# Interface edits in a minibinder against the sulfurtransferase TusA

The starting design is a 91-residue minibinder that rests its second and third helices against the sulfurtransferase TusA. All structures and binding effects described here are computed, and none has been measured.

Target sequence: MNFDVELNTLGMQCPVPIVKTAKKMKELQIGQVLKVISDDEGIKEDMPAWCKTTGNEFLGLEESGGQYTVYVKKVVG

Starting design: SKFAAFRAMRRGEQRRARELARRLVEFLRRSIIRNVRRAVREGEPAEAAKRRYKRTFLAFVEEYYEIAGVPLSDRARREHERDLERRIRDI

Folding the sequences together gives this model.
């Protein structure tokens, strides 16, 4: 999936990847896509829930070999 | 200072910013509770897990208030801390 910015959160447990996502999103423009890399299975529930809470768009999740790649789109400023 | 924008907001905007901060903290609290339970299931002593994750929670409460552009009062900080303590007491 295409993306504009990448955020690596390997080795971090939730909620750390989510809070770092929130901080990085402040740096993005509306319409930009953030790719988040994590190895914490909690991100599978937490990222969609975070997107719902903030109004940003959850685009998808890919899982391979204990790593999760999540794509979120900045929709609100 | 860094909260000048917040102080310049109209009262309705200030209220909405505070509401966002509180919703983010509640989301954070649920994630913290889940992680305390997981750490205990994986063998960490309950008191140690609670202490470690409470420090993480409070640090990230500050982060979420900063992200929302809202000053974090001592009263609000203690309220969020007490709410977490109630939720993890019996873990």
């Amino acid at each position: 999936m295409n993306f504009d910015v990448e955020l690596n959160t390997l080795g971090m447990q939730c909620p750390v990847p989510i809070v770092k996502t929130a901080k990085k999103m402040k740096e993005l423009q509306i319409g930009q896509v953030l790719k988040v890399i994590s190895d914490d299975e909690g991100i599978k529930e937490d990222m969609p829930a975070w997107c719902k809470t903030t109004g940003n768009e959850f685009l998808g999740l890919e899982e391979s070999g204990g790593q999760y790649t999540v794509y979120v789109k900045k929709v609100v400023g | 200072s860094k909260f000048a924008a917040f102080r310049a907001m109209r009262r309705g905007e200030q209220r909405r910013a505070r509401e966002l901060a509180r919703r983010l903290v509640e989301f954070l609290r649920r994630s913290i509770i889940r992680n305390v339970r997981r750490a205990v299931r994986e063998g960490e002593p309950a008191e140690a897990a609670k202490r470690r994750y409470k420090r993480t929670f409070l640090a990230f409460v500050e982060e979420y208030y900063e992200i929302a552009g809202v000053p974090l009062s001592d009263r609000a900080r203690r309220e969020h801390e007490r709410d977490l303590e109630r939720r993890i007491r019996d873990i």

On binder helix 2, L28, S31 and I32 gather around target P15, while F27 lies against target I18, D46, A49 and W50. Binder R34 and R38 form salt bridges with target D46 and D40, respectively, and N35 hydrogen-bonds to the target backbone at C14. On helix 3, F60, E63, Y64 and I67 follow the target surface from P15 to K26, and Y53 hydrogen-bonds to target Q13.

Each mutant is built on and compared with the reference, the best design so far, initially the starting design.

## Mutant 1: L28E

The L28E mutant is predicted to bind worse and is set aside. The leucine sits against target P15, whereas the glutamate variant cannot be placed on the target with confidence. A charge is probably unwelcome beside the nonpolar proline ring, although there are no reliable contacts to confirm this.

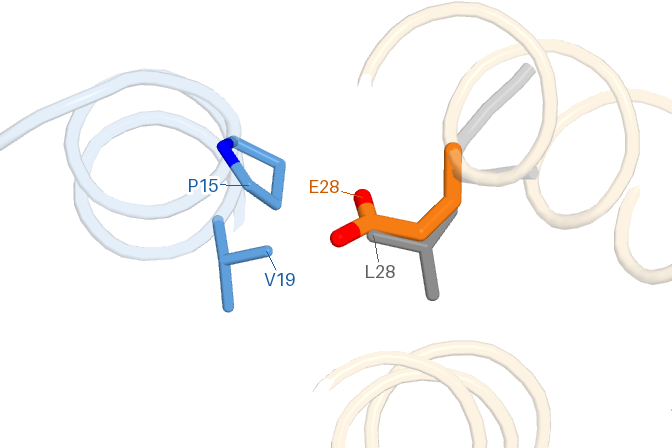
L28E beside target P15 and V19, with the old side chain in gray, the new one in orange and target residues in blue. Here and below, any dashes link polar atoms that lie close in one sampled model; the description keeps to bonds found in a majority of the models.

## Mutant 2: R34H

R34H leaves predicted binding about the same, so the reference stands. The arginine's salt bridge to target D46 disappears, and the shorter, mostly neutral histidine finds no lasting partner. In the starting design, this bridge appears dispensable.

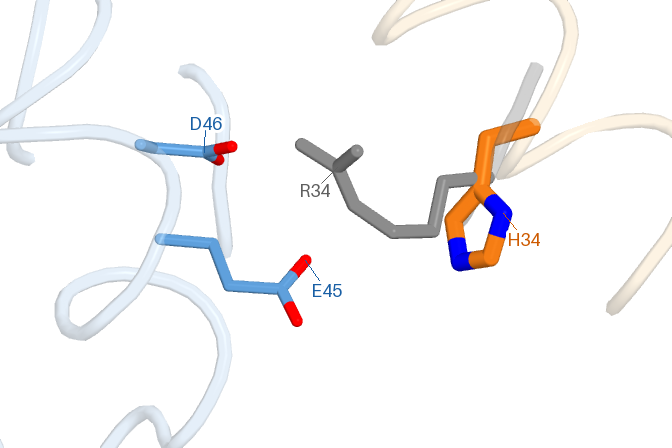
R34H with target E45 and D46.

## Mutant 3: F27V

With F27V, the design is predicted to bind far better and becomes the reference. The phenylalanine touches target I18, D46, A49 and W50, of which valine keeps only A49. Elsewhere on helix 2, however, L20 and L24 now reach target T53, and R34 meets target G42. The bulky ring may have been propping the helix away from the target, so that a smaller side chain lets it settle along its length.

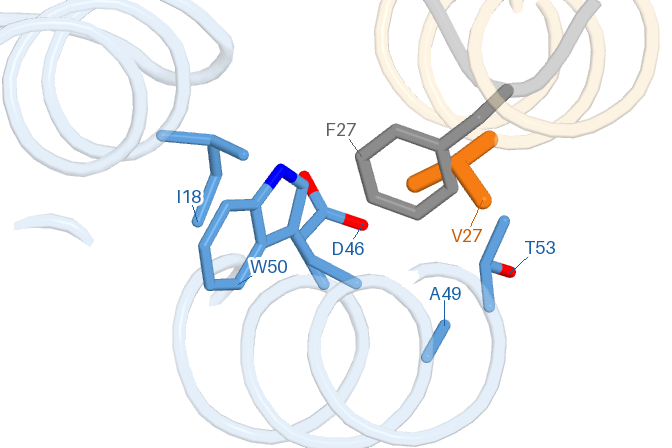
F27V among target I18, D46, A49, W50 and T53.

## Mutant 4: V27I/F60L

V27I/F60L is a comparable predicted binder, and the pair is not kept. Isoleucine adds target W50 to the contact with A49, while leucine covers target P15, V16 and V19 as phenylalanine does. Binder L24 gains target T54, L28 gains target V19, and S31 hydrogen-bonds to the target backbone at C14, but E63 loses its salt bridge to target K23. These rearrangements bring no clear net benefit.

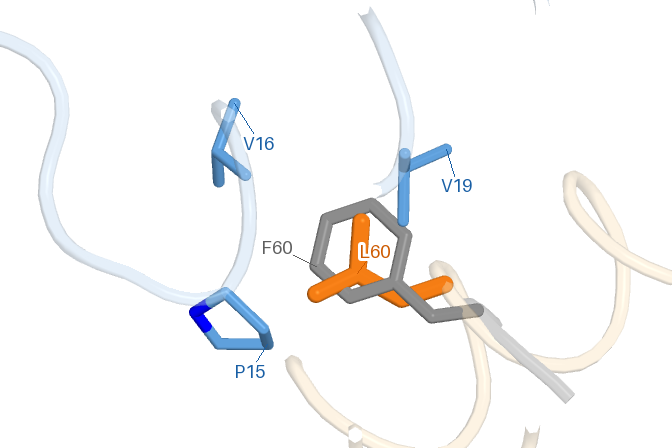
The F60L edit of this pair, with target P15, V16 and V19.

## Mutant 5: S31M/E63I

S31M/E63I makes a far poorer predicted binder and is dropped. Serine's hydrogen bond to target D46 gives way to methionine lying against target P15, I18 and D46. At binder position 63, the salt bridge to target K23 is replaced by glancing contact with target V19 and K23.

Binder V27 gains target T53, but R34, R38 and Y53 lose their respective contacts with target G42, D40 and Q13. The longer methionine may lever this end of the interface open, though this mutant cannot separate the two edits.

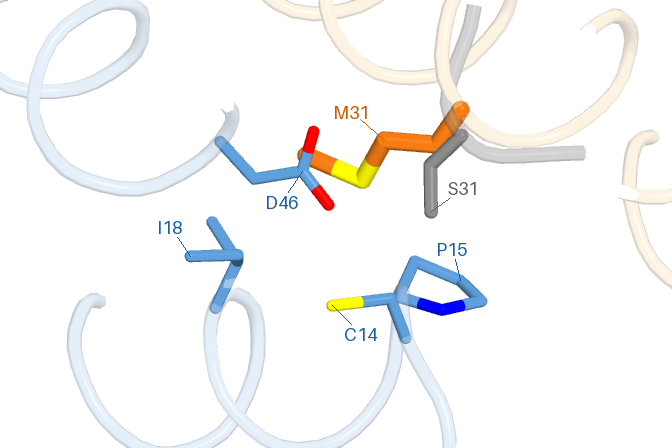
The S31M edit of this pair, with target C14, P15, I18 and D46.

## Mutant 6: L24W

L24W is predicted to bind far worse, and the reference keeps its leucine. That leucine rests on target T53, whereas tryptophan reaches target A22, W50 and T54. Binder L20 also moves from target T53 to T54. The shift suggests that accommodating the large indole displaces helix 2, at a cost its wider reach does not repay.

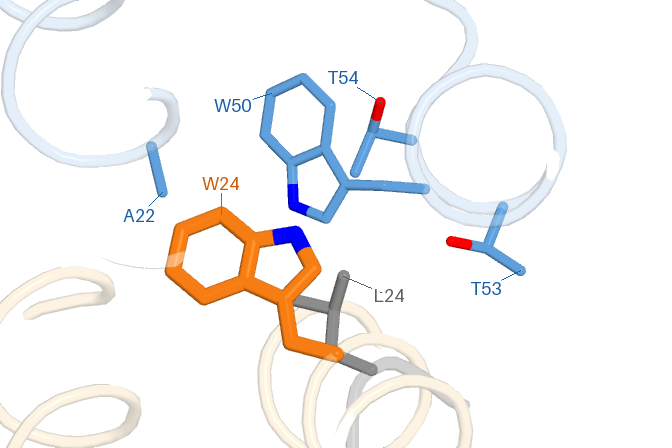
L24W near target A22, W50, T53 and T54.

## Mutant 7: R38K

Predicted binding is essentially unchanged by R38K, which is not carried forward. Lysine preserves the positive charge but does not maintain arginine's salt bridge to target D40, or any other persistent contact. The bridge seems to contribute little, as is common when water competes for the charged groups.

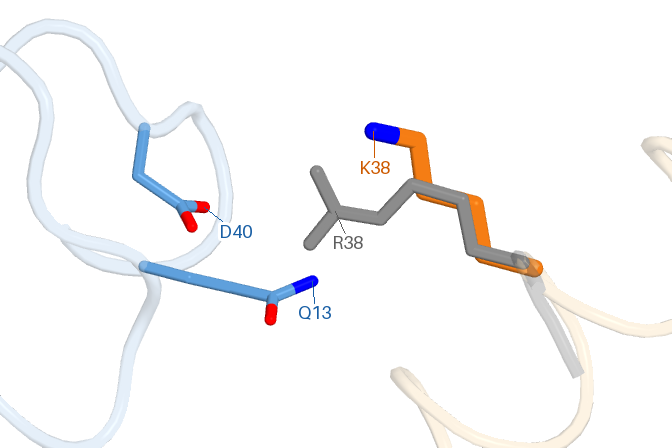
R38K with target Q13 and D40.

## Mutant 8: E63Q

The E63Q mutant is predicted to bind about as well as the reference, which stays in place. The salt bridge to target K23 becomes a hydrogen bond to the same lysine. Glutamine is close to glutamate in size but neutral, so the negative charge appears unnecessary here.

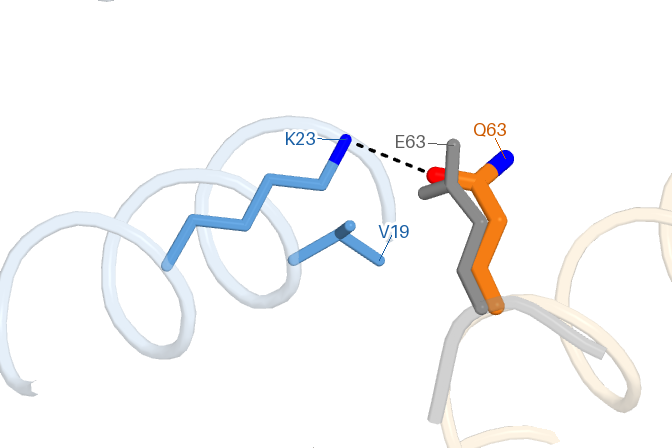
E63Q beside target V19 and K23.

## Mutant 9: S73T

S73T makes no appreciable difference to predicted binding and is not retained. The position lies in a binder loop, and neither serine nor threonine engages the target consistently. An extra methyl group there presumably has little bearing on the interface.

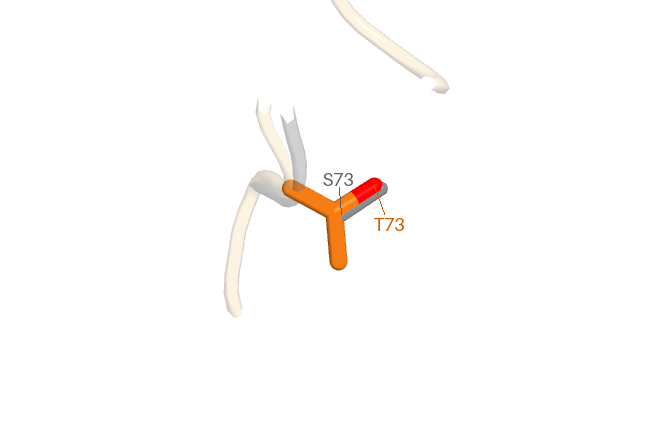
S73T, with no target residue near enough to be drawn.

## Mutant 10: V27I

On its own, V27I gives an equivalent predicted binder, so valine stays. Valine contacts target A49, and isoleucine extends to target D46, W50 and T53 as well. The site apparently has room for one more carbon on a branched side chain, although touching more of the target brings no evident advantage.

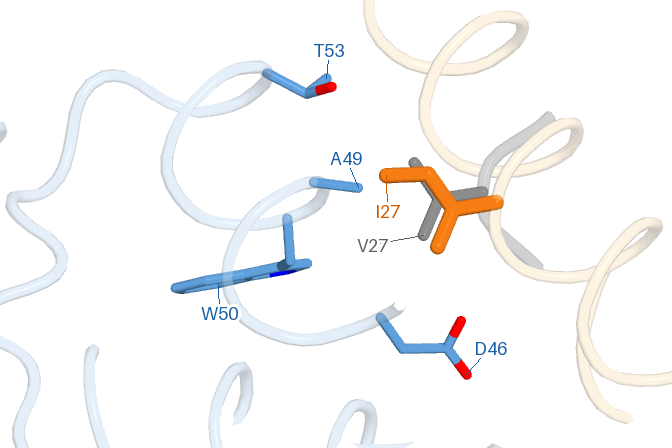
V27I among target D46, A49, W50 and T53.

## Mutant 11: V27I/Y53H

With V27I/Y53H, predicted binding remains level, and neither edit is adopted. Isoleucine reaches target W50 and T53 in addition to A49. On binder helix 3, the tyrosine's hydrogen bond to target Q13 is lost, and the shorter histidine only grazes that residue. Since V27I alone is also neutral, this hydrogen bond is probably a minor contributor.

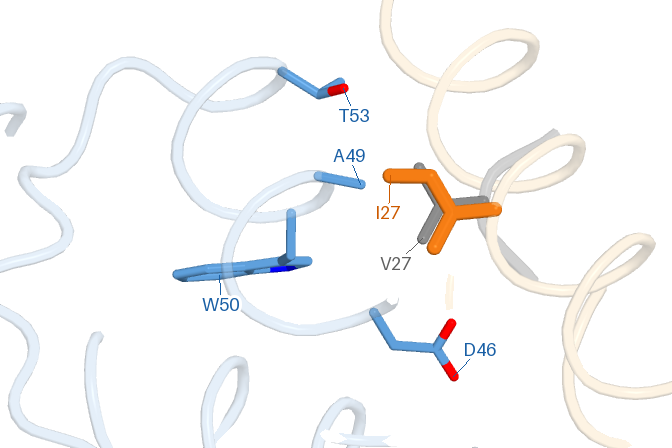
The V27I edit of this pair, with target D46, A49, W50 and T53.

## Mutant 12: E63K

E63K is predicted to bind much like the reference and does not replace it. The salt bridge to target K23 is gone, and the new lysine merely brushes target V19. A flexible lysine may simply turn its charge away from K23. Together with E63Q, the result suggests that this position is indifferent to charge.

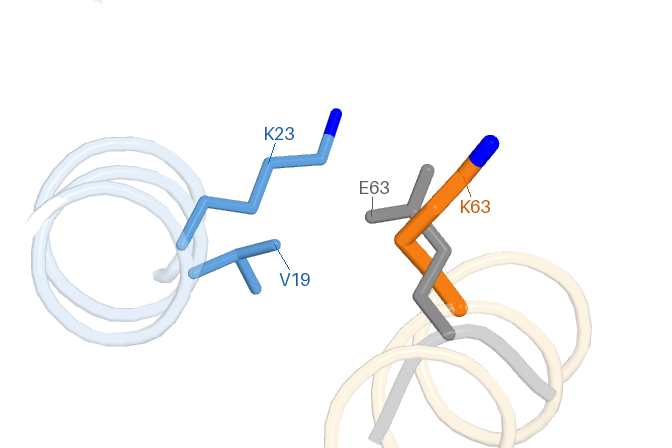
E63K beside target V19 and K23.

## Mutant 13: R34D

The R34D mutant is a far poorer predicted binder and is discarded. In the current reference, arginine lies against target G42 and forms salt bridges with target E45 and D46. Aspartate gives these up and puts a negative charge close to E45.

Repulsion from this acidic patch would explain why aspartate is costly while histidine is tolerated. The comparison is imperfect, however, because R34H is made in the starting design, where the arginine is less extensively engaged.

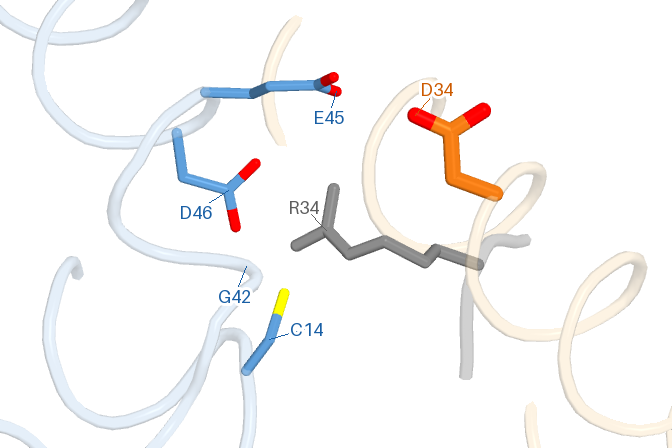
R34D with target C14, G42, E45 and D46.

## Mutant 14: S31Y

With S31Y, the design is predicted to bind far worse, so serine is retained. Tyrosine trades the hydrogen bond to target D46 for packing against target C14, P15 and D46. Its neighbours along helix 2 lose their hold: V27 leaves target A49, R34 leaves target G42, and N35 no longer hydrogen-bonds to the target backbone at C14. As S31M/E63I also suggests, there seems to be room only for a small residue here.

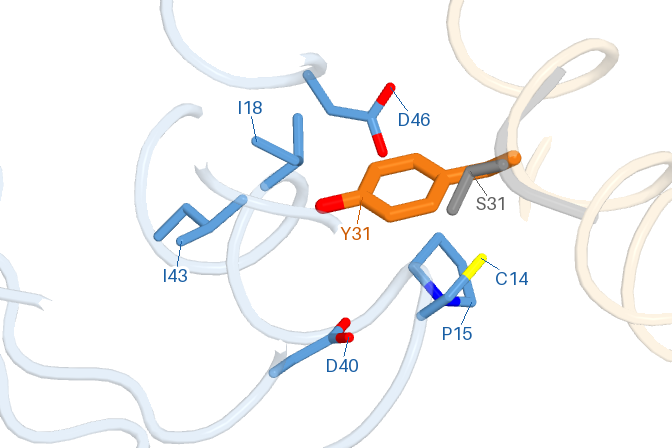
S31Y among target C14, P15, I18, D40, I43 and D46.

## Mutant 15: L24V

L24V yields a better predicted binder and joins F27V in the reference. Leucine contacts target T53, whereas valine sits against target W50. On helix 3, binder Y64 shifts from target V19 to A22 and forms a hydrogen bond to W50, while binder E63 loses its salt bridge to target K23. The compact valine may let both helices fit more comfortably around W50, a reading consistent with the large penalty for tryptophan at the same position.

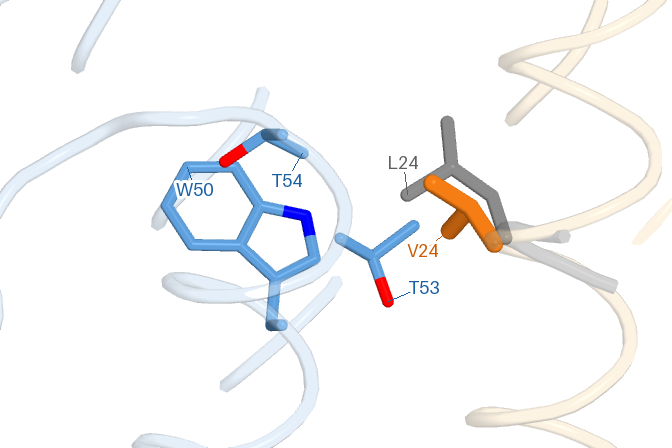
L24V near target W50, T53 and T54.

## Mutant 16: F60L

F60L alone leaves predicted binding about where it was, and the reference is unchanged. Both side chains cover the nonpolar patch of target P15, V16 and V19. Binder L28 gains target I18 and V19, but R34 loses target G42, R38 its salt bridge to target D40, and Y64 its hydrogen bond to target W50. The gains and losses may offset each other, and the patch does not seem to require an aromatic ring.

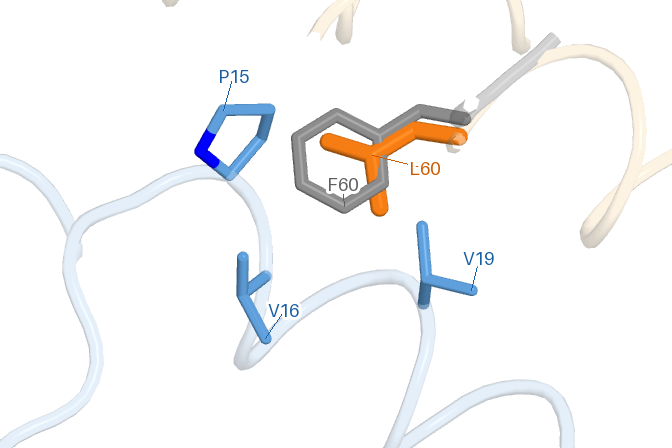
F60L against target P15, V16 and V19.

## Mutant 17: R10S/F60L

R10S/F60L is predicted to bind better, and both edits enter the reference. Binder position 10 is in a loop and has no stable target contact as either arginine or serine. L60 keeps the phenylalanine's contacts with target P15, V16 and V19, and binder L28 again gains target I18 and V19. Binder V24 loses its packing against target W50, Y64 its hydrogen bond to that residue, and R38 its bridge to target D40.

Because F60L alone is neutral on the same reference, the gain appears to depend on R10S, either by itself or in combination with F60L. The contacts do not explain why.

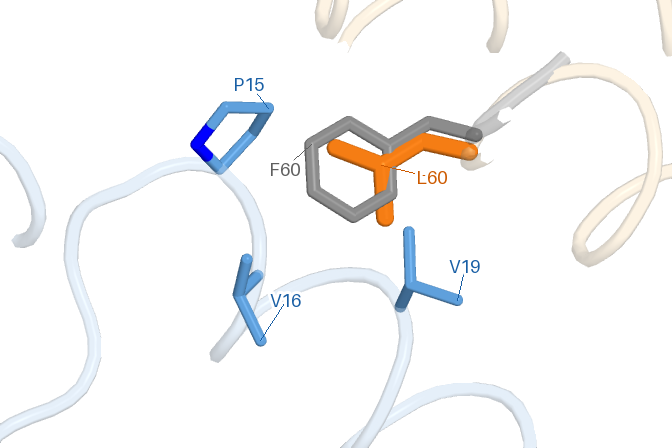
The F60L edit of this pair, with target P15, V16 and V19.

## Mutant 18: Y64I

The Y64I mutant is a similar predicted binder and is not taken up. Tyrosine lies against target A22, while isoleucine meets target V19 instead. Binder L28 loses target I18, and R34 loses target G42. Either side chain apparently provides adequate nonpolar cover for this stretch of the target helix.

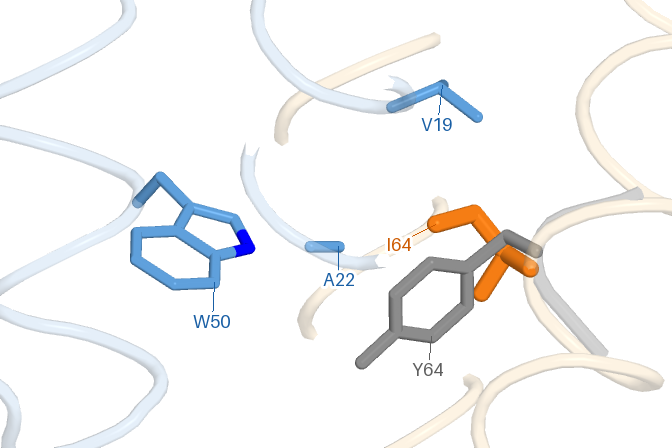
Y64I with target V19, A22 and W50.

## The final design: R10S/L24V/F27V/F60L

The best design overall is mutant 17, which carries R10S/L24V/F27V/F60L. It is predicted to bind far better than the starting design, and its interface is modelled with confidence.

Final sequence: SKFAAFRAMSRGEQRRARELARRVVEVLRRSIIRNVRRAVREGEPAEAAKRRYKRTFLALVEEYYEIAGVPLSDRARREHERDLERRIRDI

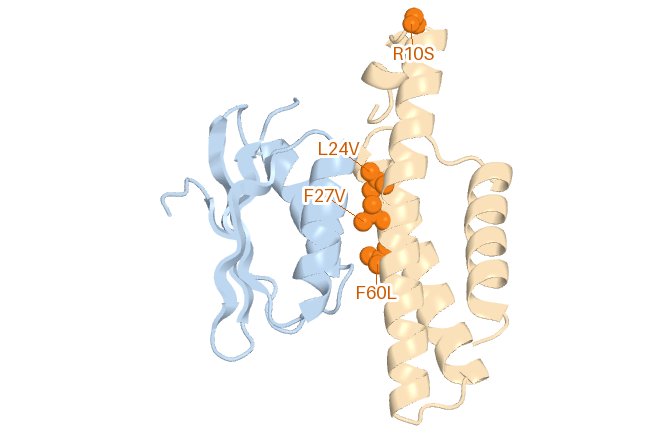
The whole final complex, with the target in pale blue, the binder in pale orange and side chains that differ from the start as orange spheres.

## What TusA wants from a binder

The predictions favor nonpolar cover for target P15, V16, I18 and V19, supplied by binder L28, I32 and either leucine or phenylalanine at position 60. Binder Y64 and I67 continue this surface toward target A22 and K26, and N35 hydrogen-bonds to the target backbone at C14. The roles of I32, N35 and I67 rest on modelled contacts alone, since none is varied.

Along helix 2, the predictions favor compact side chains: valine at 24, valine or isoleucine at 27, and serine at 31, where it can hydrogen-bond to target D46. Arginine at 34 suits the acidic target pair E45 and D46. The polar contacts of binder positions 38, 53 and 63 appear more expendable.

The substitutions to avoid are a negative charge at binder position 28 or 34 and an aromatic ring at 24, 27 or 31. Such rings touch more of the target themselves, yet go with much poorer predicted binding, probably because they keep the rest of the helix from seating.